# A nanobody on a helical patch of a BON domain

Let's begin with the surface the binder covers. Two helical stretches and their neighbouring loops form a patch of aliphatic side chains and exposed backbone, with a histidine and several other polar residues alongside. It belongs to a BON domain-containing protein from Cyanophyceae, and our binder is a nanobody of 126 residues.

The target: MTYSLLNTIPPERIGLNGEYDHSGLAKRVSQAFQAHFSIQDLEGLRVKQRGKVVILMGNVRSSELLNQLKTIALGIEGAINVETYGIRFR

The starting nanobody: QVQLQESGGGLVQAGGSLRLSCAASGNISSIFLMGWYRQAPGKERELVASIFRSGKTLYADSVKGRFTISRDNAKNTVYLQMNSLKPEDTAVYYCAALKLGPKGNSASDPGLWDYWGQGTQVTVSS

Folding the sequences together gives this model.
């Protein structure tokens, strides 16, 4: 099927190049983080998704940085919520 | 570079309405997030409302149900419709924008927002 206007990709499954990607939301969130923050700020941070929920895990240096990360993640198309239970401040 | 110009401020009686505008110009193609902040005398600047490129909106609890943020993409303008105004809403209102992408030579400002407007005064009399 070369044309399928009825088979649109769900927003959370849109990959970096517009293709279907099961982890598309998480990858687009990671791309936005890399565009905005330094490598040092992102060291030890992992981005996952569970459907439309972005999951941030690992190390973040401060609550201020975490709030900025959550704000950006929430604005990525397909995200409805951001979970941070797996974050440690280091 | 992005330039932000606020307009629409002024004096209004309590219970009244105002609509603020923030026109963006310059290199605006990758603006990710725009928002309104306000600062009353002697207080810290606080977030009022923001709108993502996706159209998703966020509001401070103090303005929910009274203020509405919206965007006109053709005019590159974000609006803040302020209804049921109270004296406590008196402040200078600032437009801000975040652009995703390279931050130039260095990121000297550790905050979220890359660009700020000059501000527009809103005064609500009782």
């Amino acid at each position: 099927m070369t044309y399928s206007l009825l088979n649109t990709i769900p927003p959370e499954r849109i990959g970096l190049n517009g293709e279907y990607d099961h982890s598309g939301l998480a990858k687009r969130v990671s791309q936005a983080f890399q565009a905005h923050f330094s490598i040092q700020d992102l060291e030890g941070l992992r981005v996952k998704q569970r459907g439309k929920v972005v999951i941030l895990m690992g190390n973040v240096r401060s609550s201020e940085l975490l709030n900025q990360l959550k704000t950006i993640a929430l604005g990525i198309e397909g995200a409805i919520n951001v979970e941070t239970y797996g974050i440690r401040f280091r | 570079q992005v330039q932000l110009q606020e307009s629409g401020g002024g004096l209004v009686q309590a219970g009244g309405s105002l609509r603020l505008s923030c026109a963006a110009s310059g290199n605006i193609s990758s603006i990710f997030l725009m928002g309104w902040y306000r600062q009353a005398p002697g207080k810290e600047r606080e977030l009022v409302a923001s709108i993502f490129r996706s159209g998703k909106t966020l509001y401070a609890d103090s303005v929910k149900g009274r203020f509405t943020i919206s965007r006109d993409n053709a005019k590159n303008t974000v609006y803040l419709q302020m209804n049921s105004l109270k004296p406590e809403d008196t402040a200078v209102y600032y437009c801000a924008a975040l652009k995703l992408g390279p931050k130039g030579n260095s990121a000297s400002d550790p905050g979220l927002w890359d660009y700020w407007g000059q501000g527009t005064q809103v005064t609500v009399s009782s």

Every structure and binding outcome here is a prediction, with no experiment behind it. Numbering runs sequentially along each chain and follows no antibody scheme.

At the start, Phe32 in the binder's CDR1 rests on target Ile72, Gly75 and Ile76. From CDR2, Phe52, Lys56 and Leu58 meet the target between Thr71 and Ala79. From CDR3, Leu98, Leu100 and Lys103 gather around target His36, while Leu112 covers target Gln68, Thr71 and Ile72. We compare each design with the best so far, which I'll call the reference.

## CDR1 and CDR2

After F32I+S54Y, the binder is predicted to hold the target more loosely than the reference does. Binder Phe32 had a largely hydrophobic seat, and Ser54 only grazed target Gly75. The variant cannot be placed reliably, so we can't tell whether losing one ring or adding the other is responsible. We keep the starting sequence.

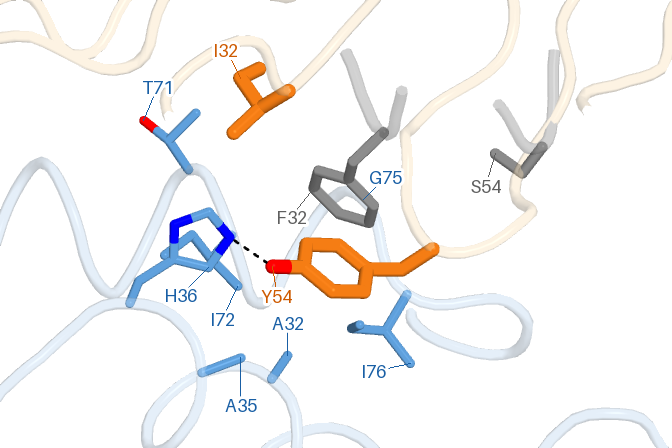
F32I+S54Y near target Ile72, Gly75 and Ile76, with old side chains in gray, new ones in orange and target residues in blue. Only one of the repeated predictions is pictured each time, with dashes for its possible hydrogen bonds; the text goes by what most predictions agree on, which may be fewer bonds.

For modelled binding, I31L is beneficial. Neither isomer makes steady target contact from this CDR1 position, but binder Leu100 gains a contact with target Ile72, so the effect may be indirect. This design becomes the reference.

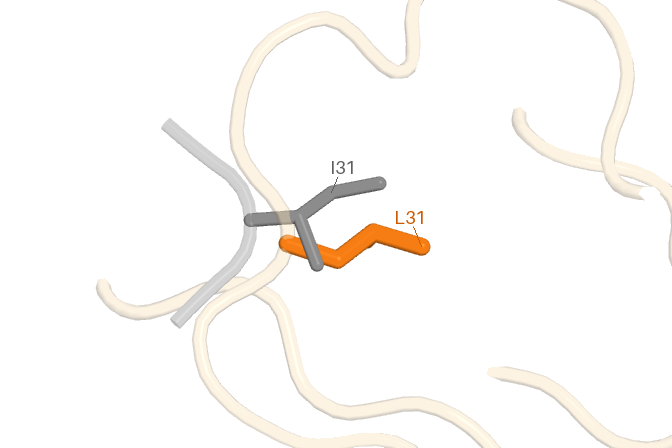
I31L, with no target residue near enough to draw.

With K56R+D114S, the binder is expected to bind less tightly. Binder Lys56 hydrogen-bonds to the backbone of target Leu74 and Ala79; arginine keeps those bonds and reaches the Ile80 backbone too, while the pose shifts. Binder position 114 has no steady contact either way. An added hydrogen bond evidently guarantees nothing, and the reference stays.

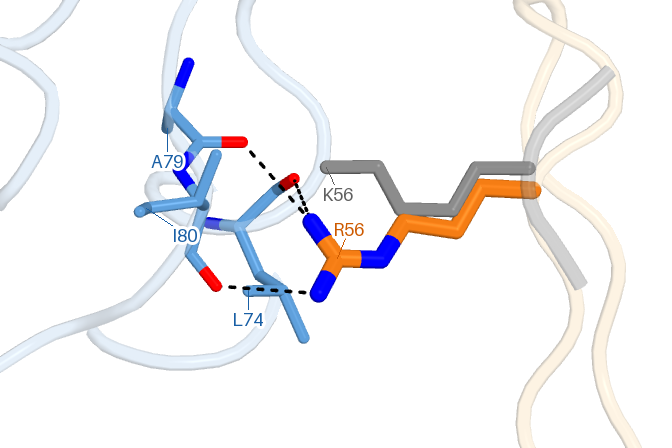
K56R beside target Leu74, Ala79 and Ile80.

Now we examine L33A+K56R+P110E, and the predicted result is a gain over the reference. Binder Arg56 makes the same backbone bonds as lysine. Binder position 33 loses a faint touch on target Thr71, position 110 remains without steady contact, and Ser54 settles against target Glu77. Since K56R has now accompanied both a loss and a gain, we can't credit it alone. All three mutations go forward.

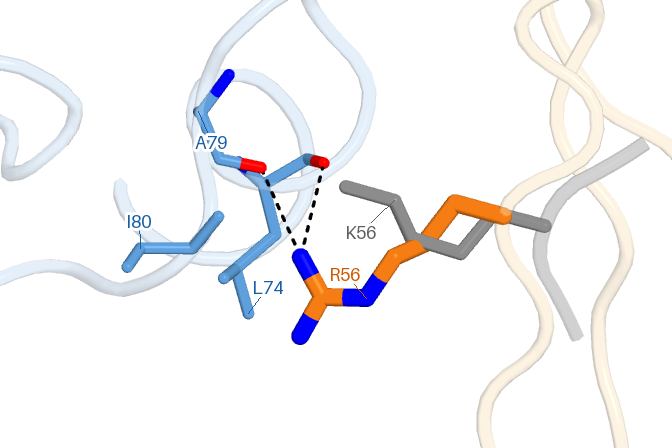
K56R in this combination, with target Leu74, Ala79 and Ile80.

## CDR3 and the edge of CDR2

Taken together, L58N+S106A+A107G is predicted to disfavor binding. Binder Ser106 gives up its hydrogen bond to target Asp41, since alanine has no hydroxyl. Light contacts also vanish, from binder position 58 to target Leu74 and from position 107 to target Asp41 and Arg61. Binder Arg56 now leans on target Leu74, apparently without making up the difference. We set this design aside.

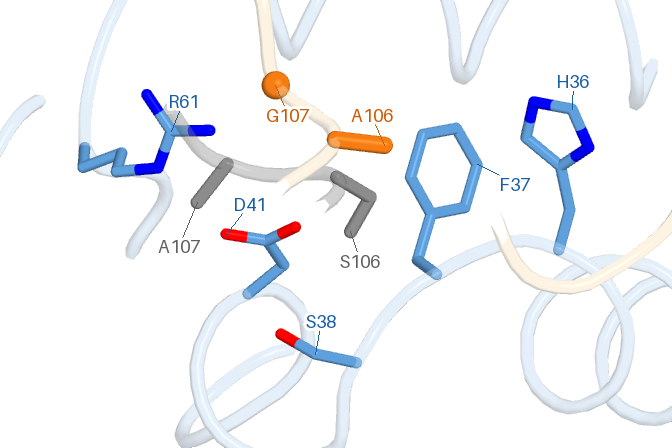
S106A+A107G with target Asp41, Arg61 and nearby residues.

The L98I+L100I variant shows a loss in predicted affinity. Binder Leu100 spans target Ala32, His36 and Ile72, whereas isoleucine keeps only Ile72. Binder position 98 trades light contact with target His36 and Ile72 for Thr71, and binder Leu112 picks up target His36. Isoleucine branches closer to the backbone, which may suit bridging the two helices less well. Both leucines stay.

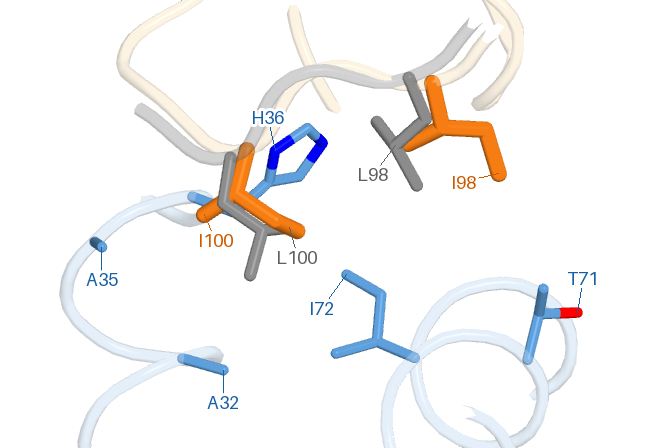
L98I+L100I among target Ala32, His36, Thr71 and Ile72.

After P102V+S106A, the modelled grip on the target is tighter than the reference's. Where binder Pro102 brushed target Ala35, valine makes a backbone hydrogen bond to target His36. Binder Ala106 exchanges the bond to target Asp41 for nonpolar contact with Leu65. The backbone of binder Asn105 also bonds to target Gln68, and binder Asp109 bonds to and rests against target Asn67. Removing proline frees a backbone amide and may let the loop resettle, though the mutations aren't separated here. We carry both forward.

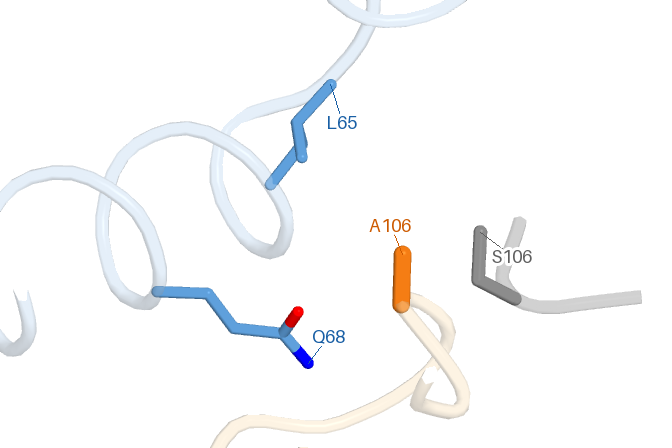
S106A near target Leu65 and Gln68, with the old binder laid onto the new pose.

For computed binding, L58N+D114S is helpful. Binder Asn58 only skims target Leu74, and Arg56 takes up contact there. The backbone bond to target His36 passes from binder Val102 to Gly101, while position 114 still has no steady contact. Each mutation appeared earlier in a losing design, so context seems to matter, and the contacts don't clearly explain the gain. This is our new reference.

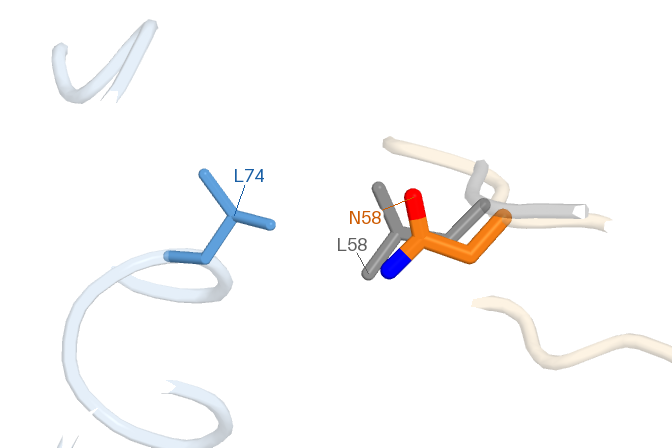
L58N next to target Leu74.

## The CDR3 loop around target His36

With M34V+K103I+N105R, the binder is predicted to bind far less tightly. Binder Lys103 lightly touched target His36, Phe37, Ser38 and Asp41; isoleucine retains only His36. Binder Arg105 loses the backbone bond to target Gln68. Removing a positive charge near an aspartate may hurt, and binder position 34, without steady contact either way, could act through the fold. We adopt none of them.

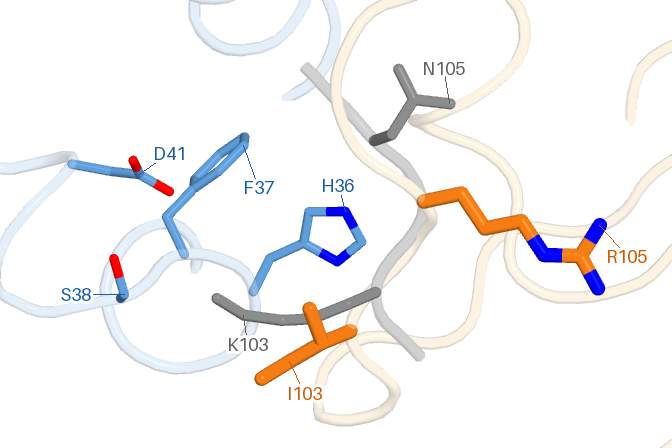
K103I+N105R with target His36, Phe37, Ser38 and Asp41.

When we examine L100A+G101A, the result is a large predicted loss. In the reference, binder Leu100 bridges the helices, and the Gly101 backbone bonds to target His36 and the backbone of Ala35. The variant has no dependable pose. Alanine is plausibly too short for the first job and may restrict the backbone needed for the second. The reference stands.

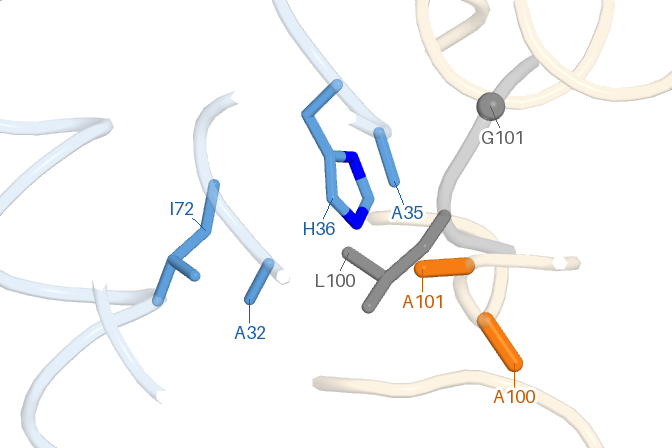
L100A+G101A beside target Ala32, Ala35, His36 and Ile72.

## The aromatic residues around target Gly75

As a pair, F32W+R56V is computed to disfavor binding strongly. Binder Trp32 keeps target Ile72 and Ile76 but exchanges Gly75 for target Ala32. Binder Val56 hardly reaches target Leu74, where arginine lay. Glycine leaves room for a ring to approach the backbone, and the larger indole may fit there less well, although the shorter valine could matter too. We keep neither.

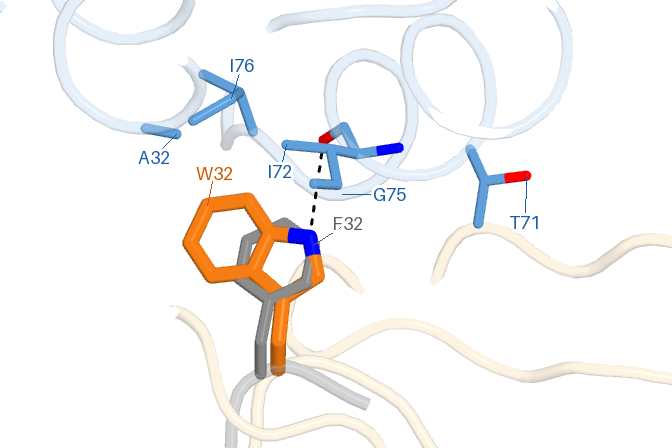
F32W among target Ala32, Ile72, Gly75 and Ile76.

For F52L+D109P, predicted affinity falls sharply. Binder position 52 moves from target Thr71 and Gly75 to Leu74 and Gly75. Binder Pro109 meets target Glu64, where aspartate grazed Asn67 and Gln68. The changes spread: binder Ser54 loses its bond to the target Gly75 backbone and its contact with Glu77, and binder Leu100 loses target Ala32. Either the missing ring or a stiffened loop could be responsible, and the reference is unchanged.

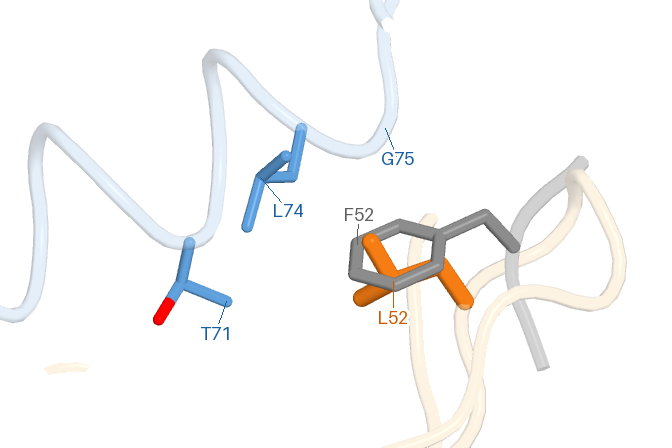
F52L with target Thr71, Leu74 and Gly75.

## CDR3 along the helices

After K99L+L100V, the binder is expected to hold on far more loosely. Binder Lys99 only brushed target His36, while Leu100 contacted target Ala32, His36 and Ile72. No reliable pose emerges, and we discard the design. Isoleucine, alanine and valine at 100 have all accompanied losses, suggesting that leucine's reach matters, though each came with another mutation.

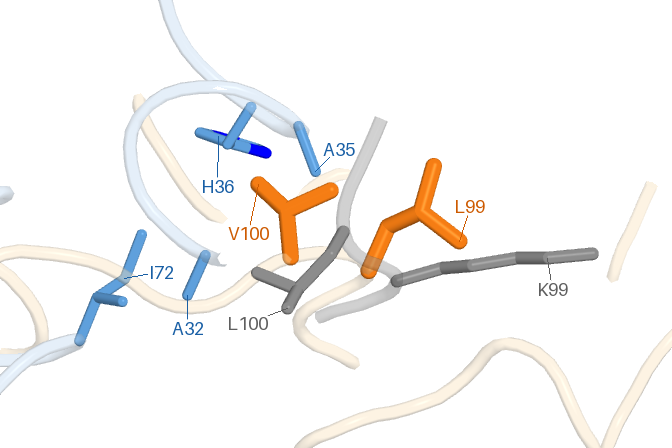
K99L+L100V laid onto the earlier design's pose, near target Ala32, His36 and Ile72.

For predicted binding, K103S+L112T is very harmful. Binder Leu112 covered target Gln68, Thr71 and Ile72, and Lys103 made only glancing contacts. Smaller, more polar threonine probably covers that helix poorly, but without a trustworthy pose we can't divide the blame. We stay with the reference.

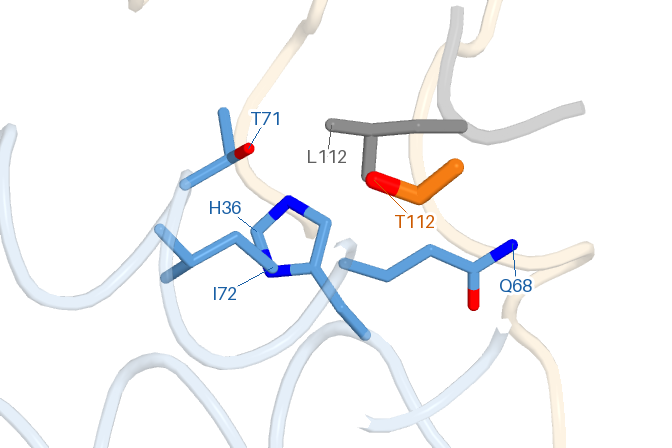
L112T beside target His36, Gln68, Thr71 and Ile72.

With A106R+S108H+L112P, modelled binding is much weaker. Binder Pro112 retains leucine's partners, but Arg106 loses alanine's light contacts around target Leu65. Backbone bonds from binder positions 105 and 108 to target Gln68 disappear, as does the bond from binder Ser54 to target Gly75. The bulkier residues or the proline may distort the loop, and we drop all three.

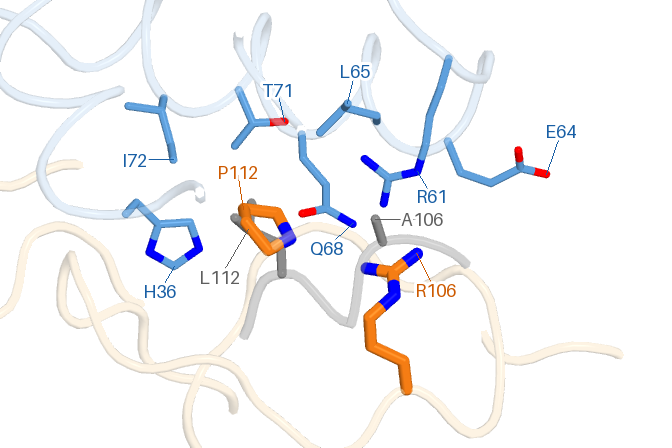
A106R+L112P with target Leu65, Gln68, Thr71 and Ile72.

## Around target Leu74 to Glu77

We turn to F32Y+S54T+K103S and find a large loss in computed binding. The variant has no reliable placement. Tyrosine adds a hydroxyl where binder Phe32 meets nonpolar target residues, and threonine adds a methyl where binder Ser54 fits against target Gly75 and Glu77. Either could crowd the site, and shortening binder Lys103 may contribute. The reference remains.

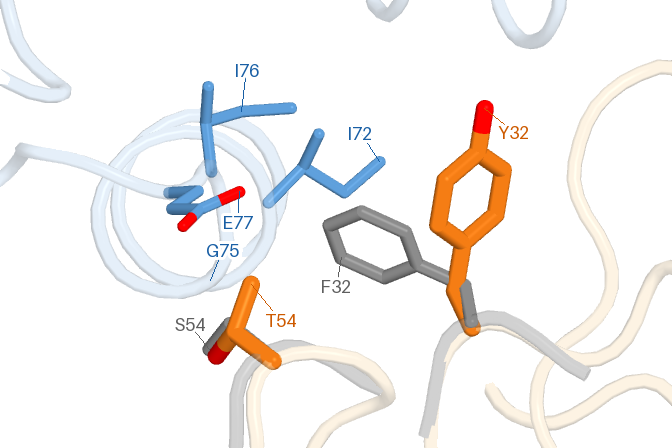
F32Y+S54T laid onto the earlier design's pose, with target Ile72, Gly75, Ile76 and Glu77.

Taken together, N58W+L98F is predicted to disfavor binding greatly. Binder Asn58 only grazed target Leu74, as Leu98 did target His36 and Ile72. Light contact need not mean spare room for a ring, though with no dependable pose, crowding is only an inference. Neither mutation is kept.

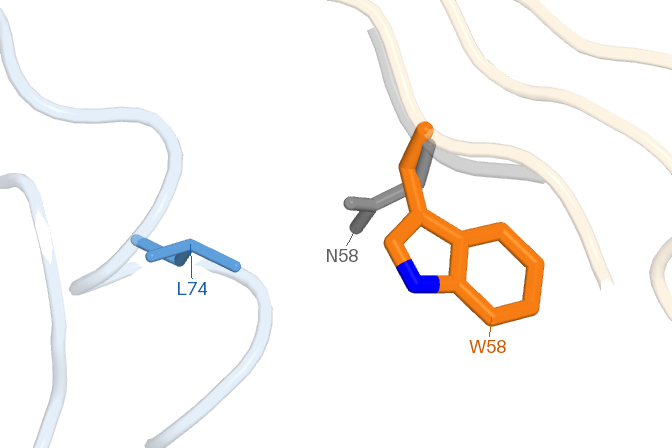
N58W laid onto the earlier design's pose, beside target Leu74.

## The whole interface

The best design is I31L+L33A+K56R+L58N+P102V+S106A+P110E+D114S. It is predicted to bind far better than the start, with a confidently modelled interface.

Its sequence: QVQLQESGGGLVQAGGSLRLSCAASGNISSLFAMGWYRQAPGKERELVASIFRSGRTNYADSVKGRFTISRDNAKNTVYLQMNSLKPEDTAVYYCAALKLGVKGNAASDEGLWSYWGQGTQVTVSS

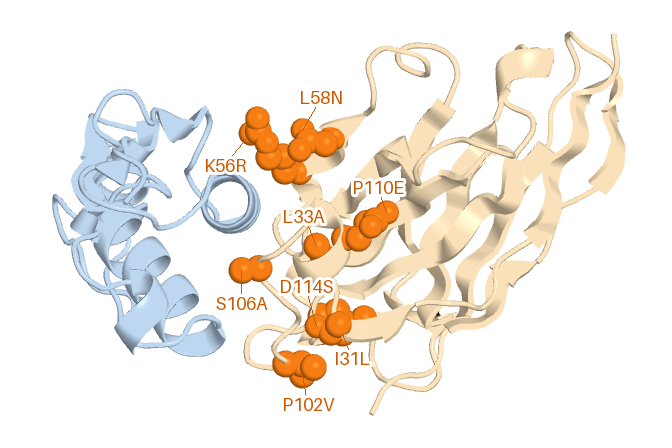
The final complex, with the target pale blue, the binder pale orange and side chains that differ from the start as orange spheres.

So what does this target want? The predictions favor a hydrophobic centre with particular shapes: phenylalanines at binder positions 32 and 52 around target Gly75, Leu100 bridging target Ala32, His36 and Ile72, and Leu112 against target Gln68, Thr71 and Ile72.

Around that centre, they favor a small Ser54 bonding to the target Gly75 backbone and a long Arg56 lying along target Leu74. CDR3 contributes its own backbone, through Gly101 to target Ala35 and His36, and through Asn105 and Ser108 to target Gln68.

The predicted gains come from mutations at the margins that leave the central residues in place. Since most mutations arrived in groups, the cautions are tentative, but the predictions argue against altering the central rings, shortening or rebranching the leucines, and adding bulk or proline where CDR3 lies close to the target.